# Nanobody design against a pyridoxamine 5'-phosphate oxidase family protein

Target, a pyridoxamine 5'-phosphate oxidase family protein: MTNPWLSGPAPKKRLDRERLEERILNLLSSQNMCVLATAGPEGPLATPVRYFHLDFAVMFTAAPRSPKMRNLAADPRVSVGIFAPLVGQASSRGAQVFGQARTLSEDDPDFEHYWSAFRWQSDHVERALSLDEPPSGPLCVIEAERIVYTEHWLRREGFAPRQFWTRSGR

Starting nanobody binder, numbered sequentially along its chain: QVQLQESGGGLVQAGGSLRLSCAVSGIAVSDTTSYWYRQAPGKQRELVAIISIRGTTFYADSAKGRFTISRDNTKNTVYLQMDNLKPEDTAVYYCNAYLDSQRYWGQGTQVTVSS

Computed backbone of the complex, before any changes:
Amino acid sequence: MTNPWLSGPAPKKRLDRERLEERILNLLSSQNMCVLATAGPEGPLATPVRYFHLDFAVMFTAAPRSPKMRNLAADPRVSVGIFAPLVGQASSRGAQVFGQARTLSEDDPDFEHYWSAFRWQSDHVERALSLDEPPSGPLCVIEAERIVYTEHWLRREGFAPRQFWTRSGR
Amino acid sequence: QVQLQESGGGLVQAGGSLRLSCAVSGIAVSDTTSYWYRQAPGKQRELVAIISIRGTTFYADSAKGRFTISRDNTKNTVYLQMDNLKPEDTAVYYCNAYLDSQRYWGQGTQVTVSS
């Protein structure tokens, strides 16, 4: 058997919203690193960060004066690349998450909402030494406005390998 | 008006089970992230369990494997099933719902676990 996506134009059929959301959430929950794209006074940056998520919100912490944080202060628009390692032929799977980064202090009325999910996702990770303390850097949150999801094996089921999700609808 | 009303607390023997309910009116629980907190006398309030809008659940280490948060959208109710209860689980339990940058709290229900 050769590469299953070798012939003809890619199918264009879309997954229904429920199936697409399930696949996106599966990707987000199965990975732990992303590439955060920012732009601003530091120029374009593609920064590897440890991320966490709550549904379609992507979260991370960072040093407050780091280059990516200076970019975000000038322009909160971001994209986030999340991808799975290849596991076989034509097995590419990943997502681009687009939105705006919000930097939350403990005083923000939304802080506990995101922090509550963040801290438990990290309870067995780099921060296990103090599970009751907030992270030392600001909590950054990106509520996805749109997501481009790619799964090349979808072609085998007659679906487009690229699928599109938006917060407000399709 | 948004209201949250907890019920199902009480006195239970160690090793026993209780099911807490949080009846919600004024908003749909399917639109919320919902939480259970507890507060023992002389201690800070602590988060016990979360259920997201999409139904993903998270638990404090002290609750993992023993407690289960769930939701019934048709009854507009959030639940906390508590199994293998221990005396250190004794506390007032509060439900909380988050929607549109607003938090809504219930009044709490007492759970007492005797040895």

All structures and binding outcomes here are computational predictions, and none has been measured.

## Side chains in CDR2 and CDR3

Problem: Is I53->N, in the binder's CDR2, predicted to weaken the interaction with the target?

Solution: Yes, severely, so the starting design remains the reference. I53 hydrogen-bonds to target D55 through its backbone, which asparagine could also do, yet the variant has no reliable pose. The contacts leave this loss unexplained.

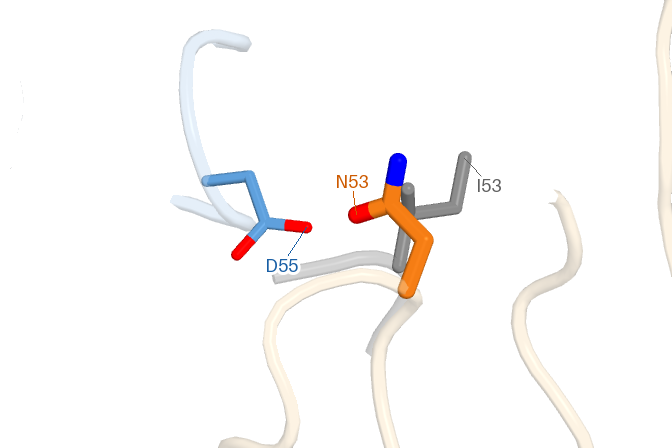
I53->N beside target D55, with the old side chain gray, the new one orange and target residues blue. Each close-up shows one of several predicted models, with close polar atoms joined by dashes; the description keeps to bonds found in a majority of the models.

Problem: Is the R103->H variant, in CDR3, expected to bind less well than the reference?

Solution: Yes, it is predicted to bind more weakly, so arginine stays. Binder R103 rests against target E112, whereas the histidine variant cannot be placed with confidence. The shorter side chain may reach this surface poorly.

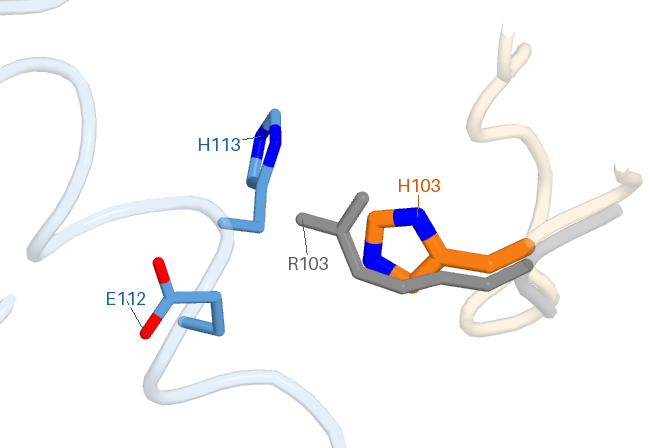
R103->H with target E112 and H113.

Problem: How does F58->M, in CDR2, alter predicted recognition of the target?

Solution: Recognition improves, and this variant becomes the reference. Binder F58 lies against target L54 and W120, while methionine keeps W120 and trades L54 for A117. A flexible nonpolar chain probably fits this patch better than a rigid ring.

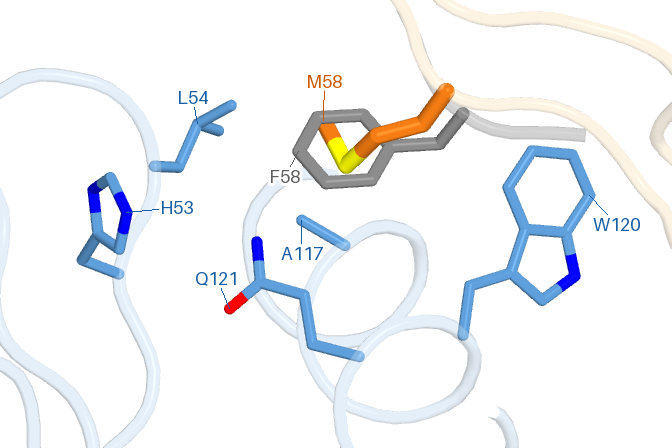
F58->M with target H53, L54, A117, W120 and Q121.

Problem: Does I53->T weaken the modelled interaction?

Solution: Yes, and the reference stays. The binder's backbone hydrogen bond to target D55 survives, so the contacts do not account for the drop. Since threonine and asparagine are both polar, nonpolar character may matter here, perhaps for the shape of the loop.

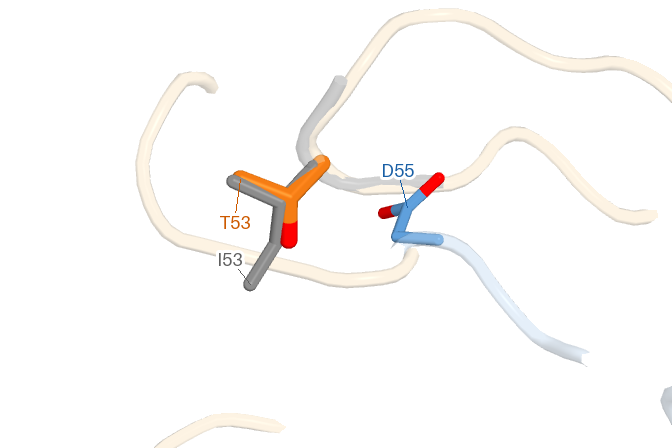
I53->T beside target D55.

Problem: Is the M58->N variant expected to bind less well than the reference?

Solution: Yes, poorer binding is predicted, so methionine stays. Binder M58 nestles against target A117 and W120, but asparagine makes no lasting contact with the target. It is probably too short and polar for this hydrophobic surface.

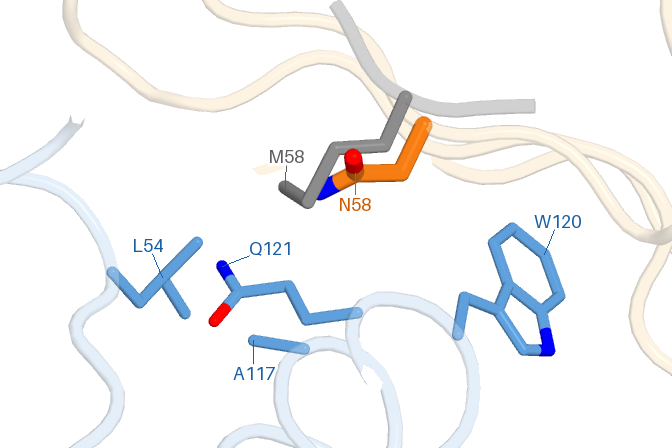
M58->N with target L54, A117, W120 and Q121.

## The CDR2 loop around target D55

Problem: How does R54->L in the binder change predicted recognition?

Solution: Recognition improves, making this variant the reference. Leucine gives up arginine's salt bridge with target E21 but keeps the packing against target L25, D55 and F56, along with the backbone hydrogen bond to D55. The site seems to value nonpolar packing over charge, and a surface salt bridge often gains little once the cost of shedding water is paid.

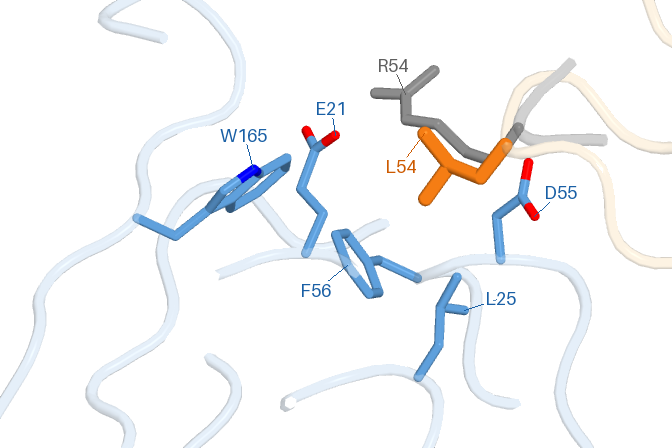
R54->L with target E21, L25, D55, F56 and W165.

Problem: Is S52->G predicted to weaken the interaction?

Solution: No, it is essentially unaffected, and the reference keeps serine. Binder S52 hydrogen-bonds to target D55, while glycine only grazes target L54 and D55. Binder T56 now packs against target L54 and hydrogen-bonds to D55, including its backbone, which may make up for the loss.

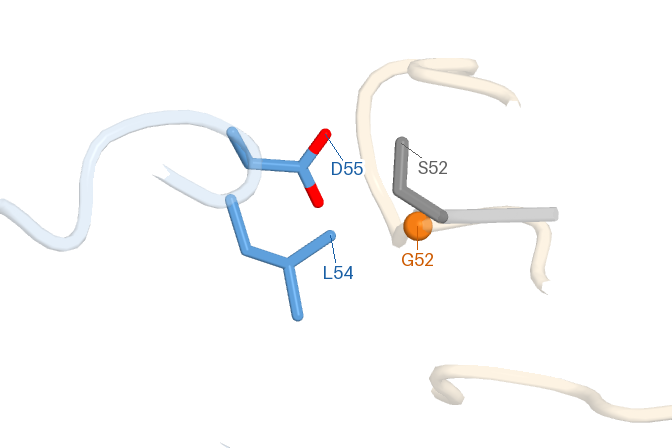
S52->G with target L54 and D55.

## Around target H113

Problem: Is the R103->Y variant expected to bind less well than the reference?

Solution: No, better binding is expected, and it becomes the reference. Where binder R103 leans on target E112, tyrosine lies against target H113 and hydrogen-bonds to the backbone of P109 and H113. Given the histidine result, a ring alone seems insufficient, and tyrosine's reach and hydroxyl probably matter.

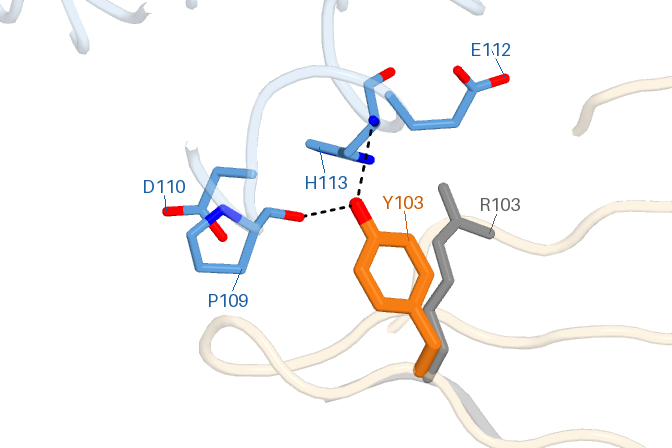
R103->Y with target P109, D110, E112 and H113.

Problem: How does Y35->F, in CDR1, affect modelled recognition?

Solution: Recognition worsens, so tyrosine stays. Binder Y35 hydrogen-bonds to target H113, but phenylalanine merely brushes H113 and S116. The substitution removes only the hydroxyl, which suggests that this bond is worth keeping.

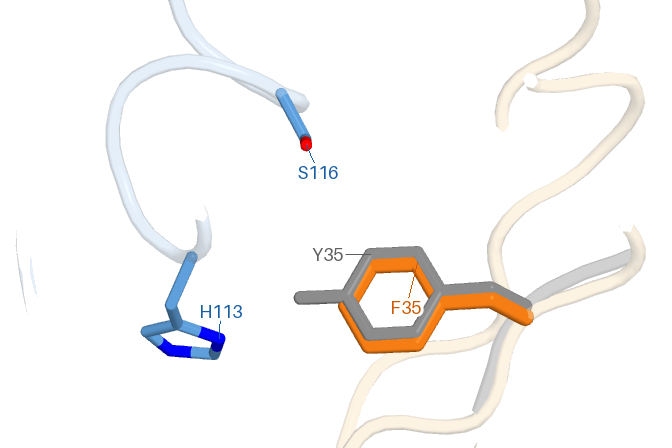
Y35->F with target H113 and S116.

## Binder positions 52 and 53

Problem: Does S52->R weaken the predicted interaction?

Solution: Yes, greatly, and the substitution is dropped. In place of binder S52's hydrogen bond to target D55, arginine forms salt bridges with target E21 and D55 and packs against E21 and F56. These attractive-looking contacts belong to a different pose, which suggests that the long side chain does not fit the original one.

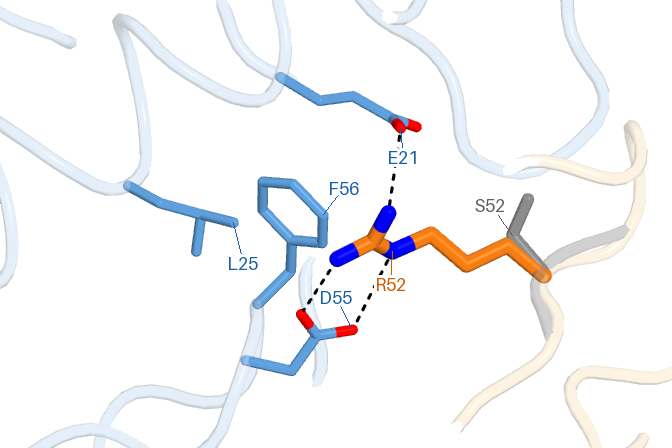
S52->R with target E21, L25, D55 and F56, the old binder superimposed on the new pose.

Problem: Is the S52->K variant expected to bind less well than the reference?

Solution: Yes, it is predicted to bind far more weakly, and serine stays. Binder S52 bonds to target D55, but no dependable pose emerges with lysine. With glycine tolerated and both long basic residues costly, the position appears to need a small side chain despite the nearby negative charge.

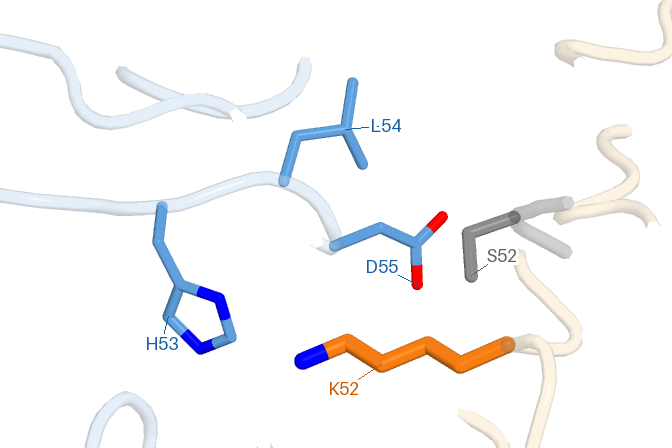
S52->K with target H53, L54 and D55.

Problem: How does I53->V alter predicted recognition?

Solution: Recognition is about the same, and the reference keeps isoleucine. Binder V53 preserves the backbone hydrogen bond to target D55. Valine is shaped much like threonine but lacks its hydroxyl, which supports a preference for nonpolar residues here.

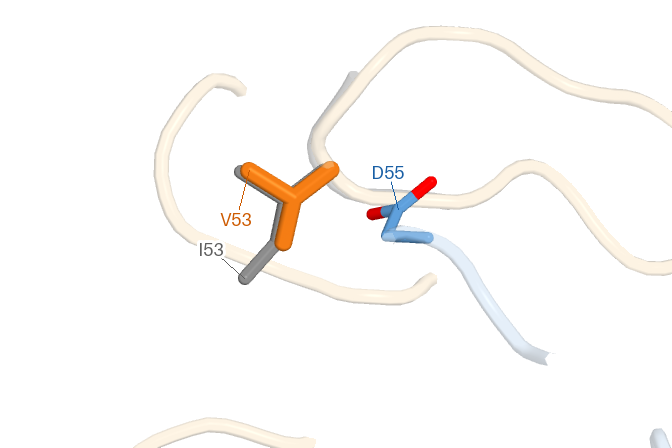
I53->V beside target D55.

## Facing target D110 to W120

Problem: Is S101->D, in CDR3, predicted to weaken the interaction?

Solution: Yes, so serine stays. Binder S101 hydrogen-bonds to target D110, whereas aspartate sets one negative charge beside another. Binder Y98 also slips from hydrogen-bonding with D110 to simply packing against it. Repulsion and the lost bonds probably both contribute.

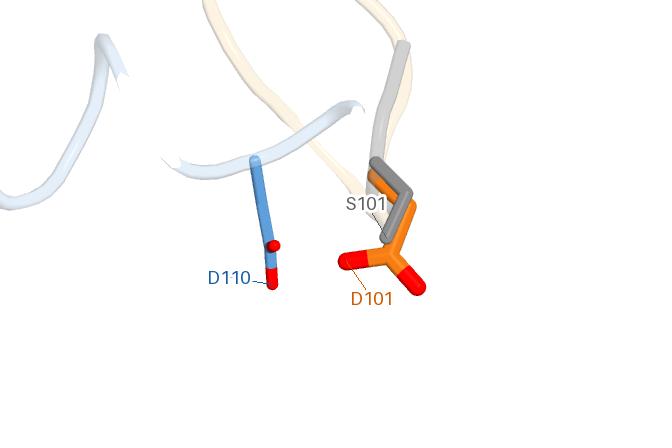
S101->D beside target D110.

Problem: Is the I50->W variant, in CDR2, expected to bind less well than the reference?

Solution: Yes, its predicted binding is much weaker, and the reference stands. Binder I50 sits against target S116 and W120. Tryptophan touches target L54, A117 and W120, while binder M58 loses its contact with A117. The large ring probably crowds a patch that is already well filled.

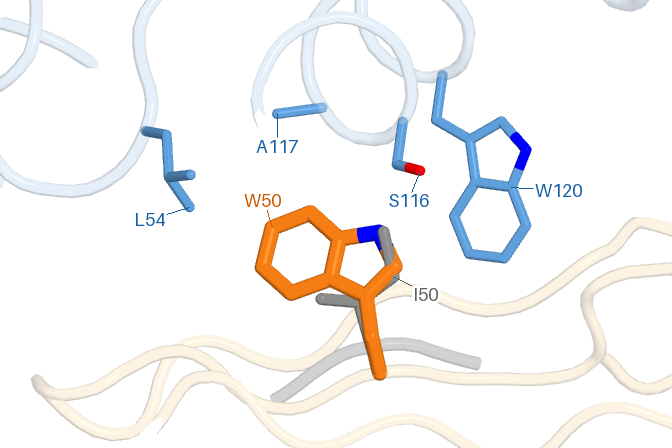
I50->W with target L54, S116, A117 and W120.

Problem: How does T33->Y, in CDR1, change modelled recognition?

Solution: Recognition worsens, so threonine stays. Binder T33 rests on target H113. Tyrosine keeps that contact, reaches target L54 and D55, and hydrogen-bonds to D55. The added contacts do not explain the decline, though the ring may be too bulky here.

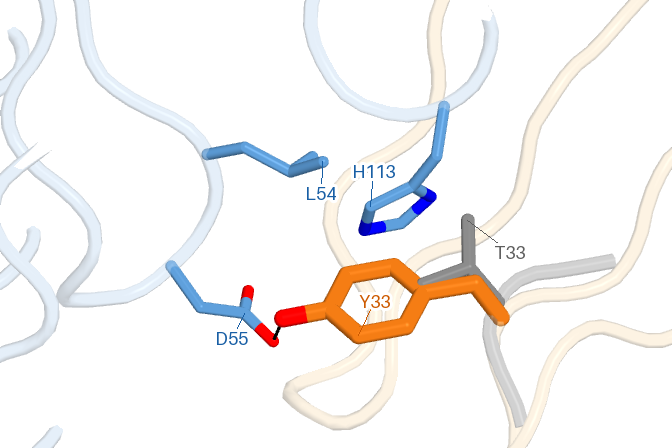
T33->Y with target L54, D55 and H113.

Problem: Does I50->V weaken the computed interaction?

Solution: No, it is essentially unaffected, and the reference keeps isoleucine. Binder V50 lets go of target S116 but still packs against W120, suggesting that W120 is the more important partner at this position.

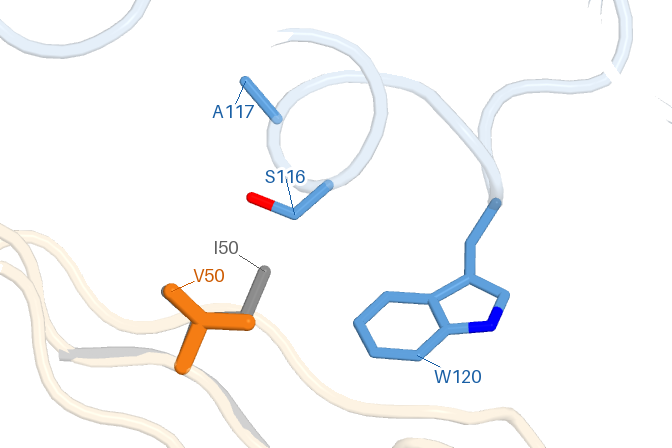
I50->V with target S116, A117 and W120.

Problem: Is the I50->F variant expected to bind less well than the reference?

Solution: Yes, poorer binding is predicted, though the loss is smaller than with tryptophan, and isoleucine stays. Binder F50 keeps target S116 and W120 and adds L54 and A117, while binder M58 moves from A117 to Q121. Both aromatic residues displace M58 from A117, so crowding is a plausible cause.

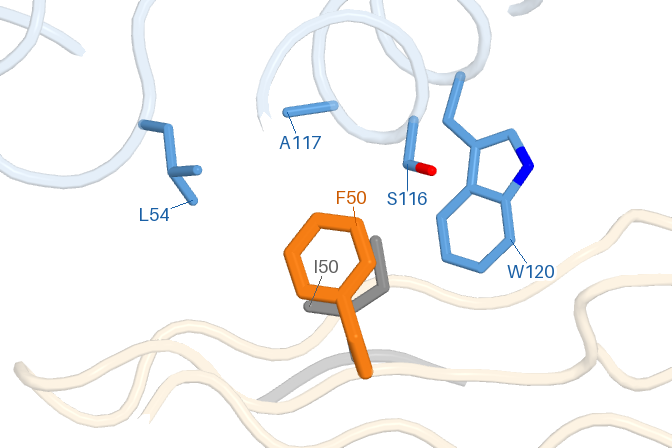
I50->F with target L54, S116, A117 and W120.

## What the target wants from a binder

The best design carries F58->M, R54->L and R103->Y. It is predicted to bind far better than the starting nanobody, with moderate confidence in the modelled interface.

Final sequence: QVQLQESGGGLVQAGGSLRLSCAVSGIAVSDTTSYWYRQAPGKQRELVAIISILGTTMYADSAKGRFTISRDNTKNTVYLQMDNLKPEDTAVYYCNAYLDSQYYWGQGTQVTVSS

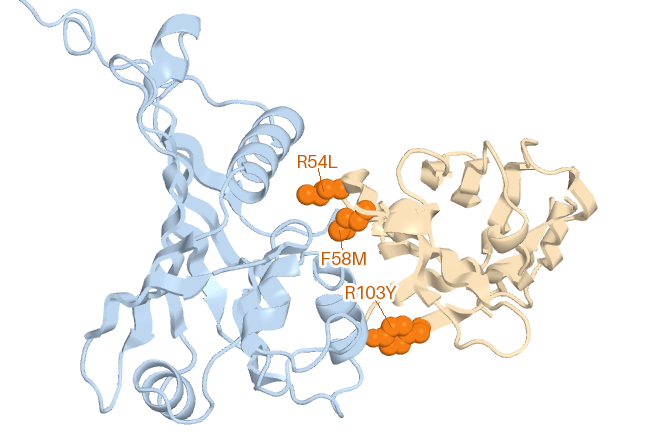
The whole final complex, with the target pale blue, the binder pale orange and the side chains that differ from the start as orange spheres.

Around target W120, the predictions favor nonpolar side chains of modest size: isoleucine or valine at binder position 50 and methionine at 58, alongside the untested framework contacts L47 and A60. Aromatic rings at 50 and asparagine at 58 are best avoided.

Around target D55, they favor a small residue at binder position 52, isoleucine or valine at 53, and leucine at 54 to cover target L25 and F56. The backbones of binder residues 53 and 54 hydrogen-bond to D55. Long basic side chains at 52 and polar ones at 53 fare poorly.

Around target D110 and H113, they favor uncharged residues with hydroxyl groups. Binder Y35 bonds to H113, S101 and the untested Y98 bond to D110, and Y103 reaches the target backbone. Phenylalanine at 35, aspartate at 101 and histidine at 103 are all disfavored, as is enlarging binder T33 to tyrosine. Across this interface, the predictions reward a good fit more than extra contacts or salt bridges.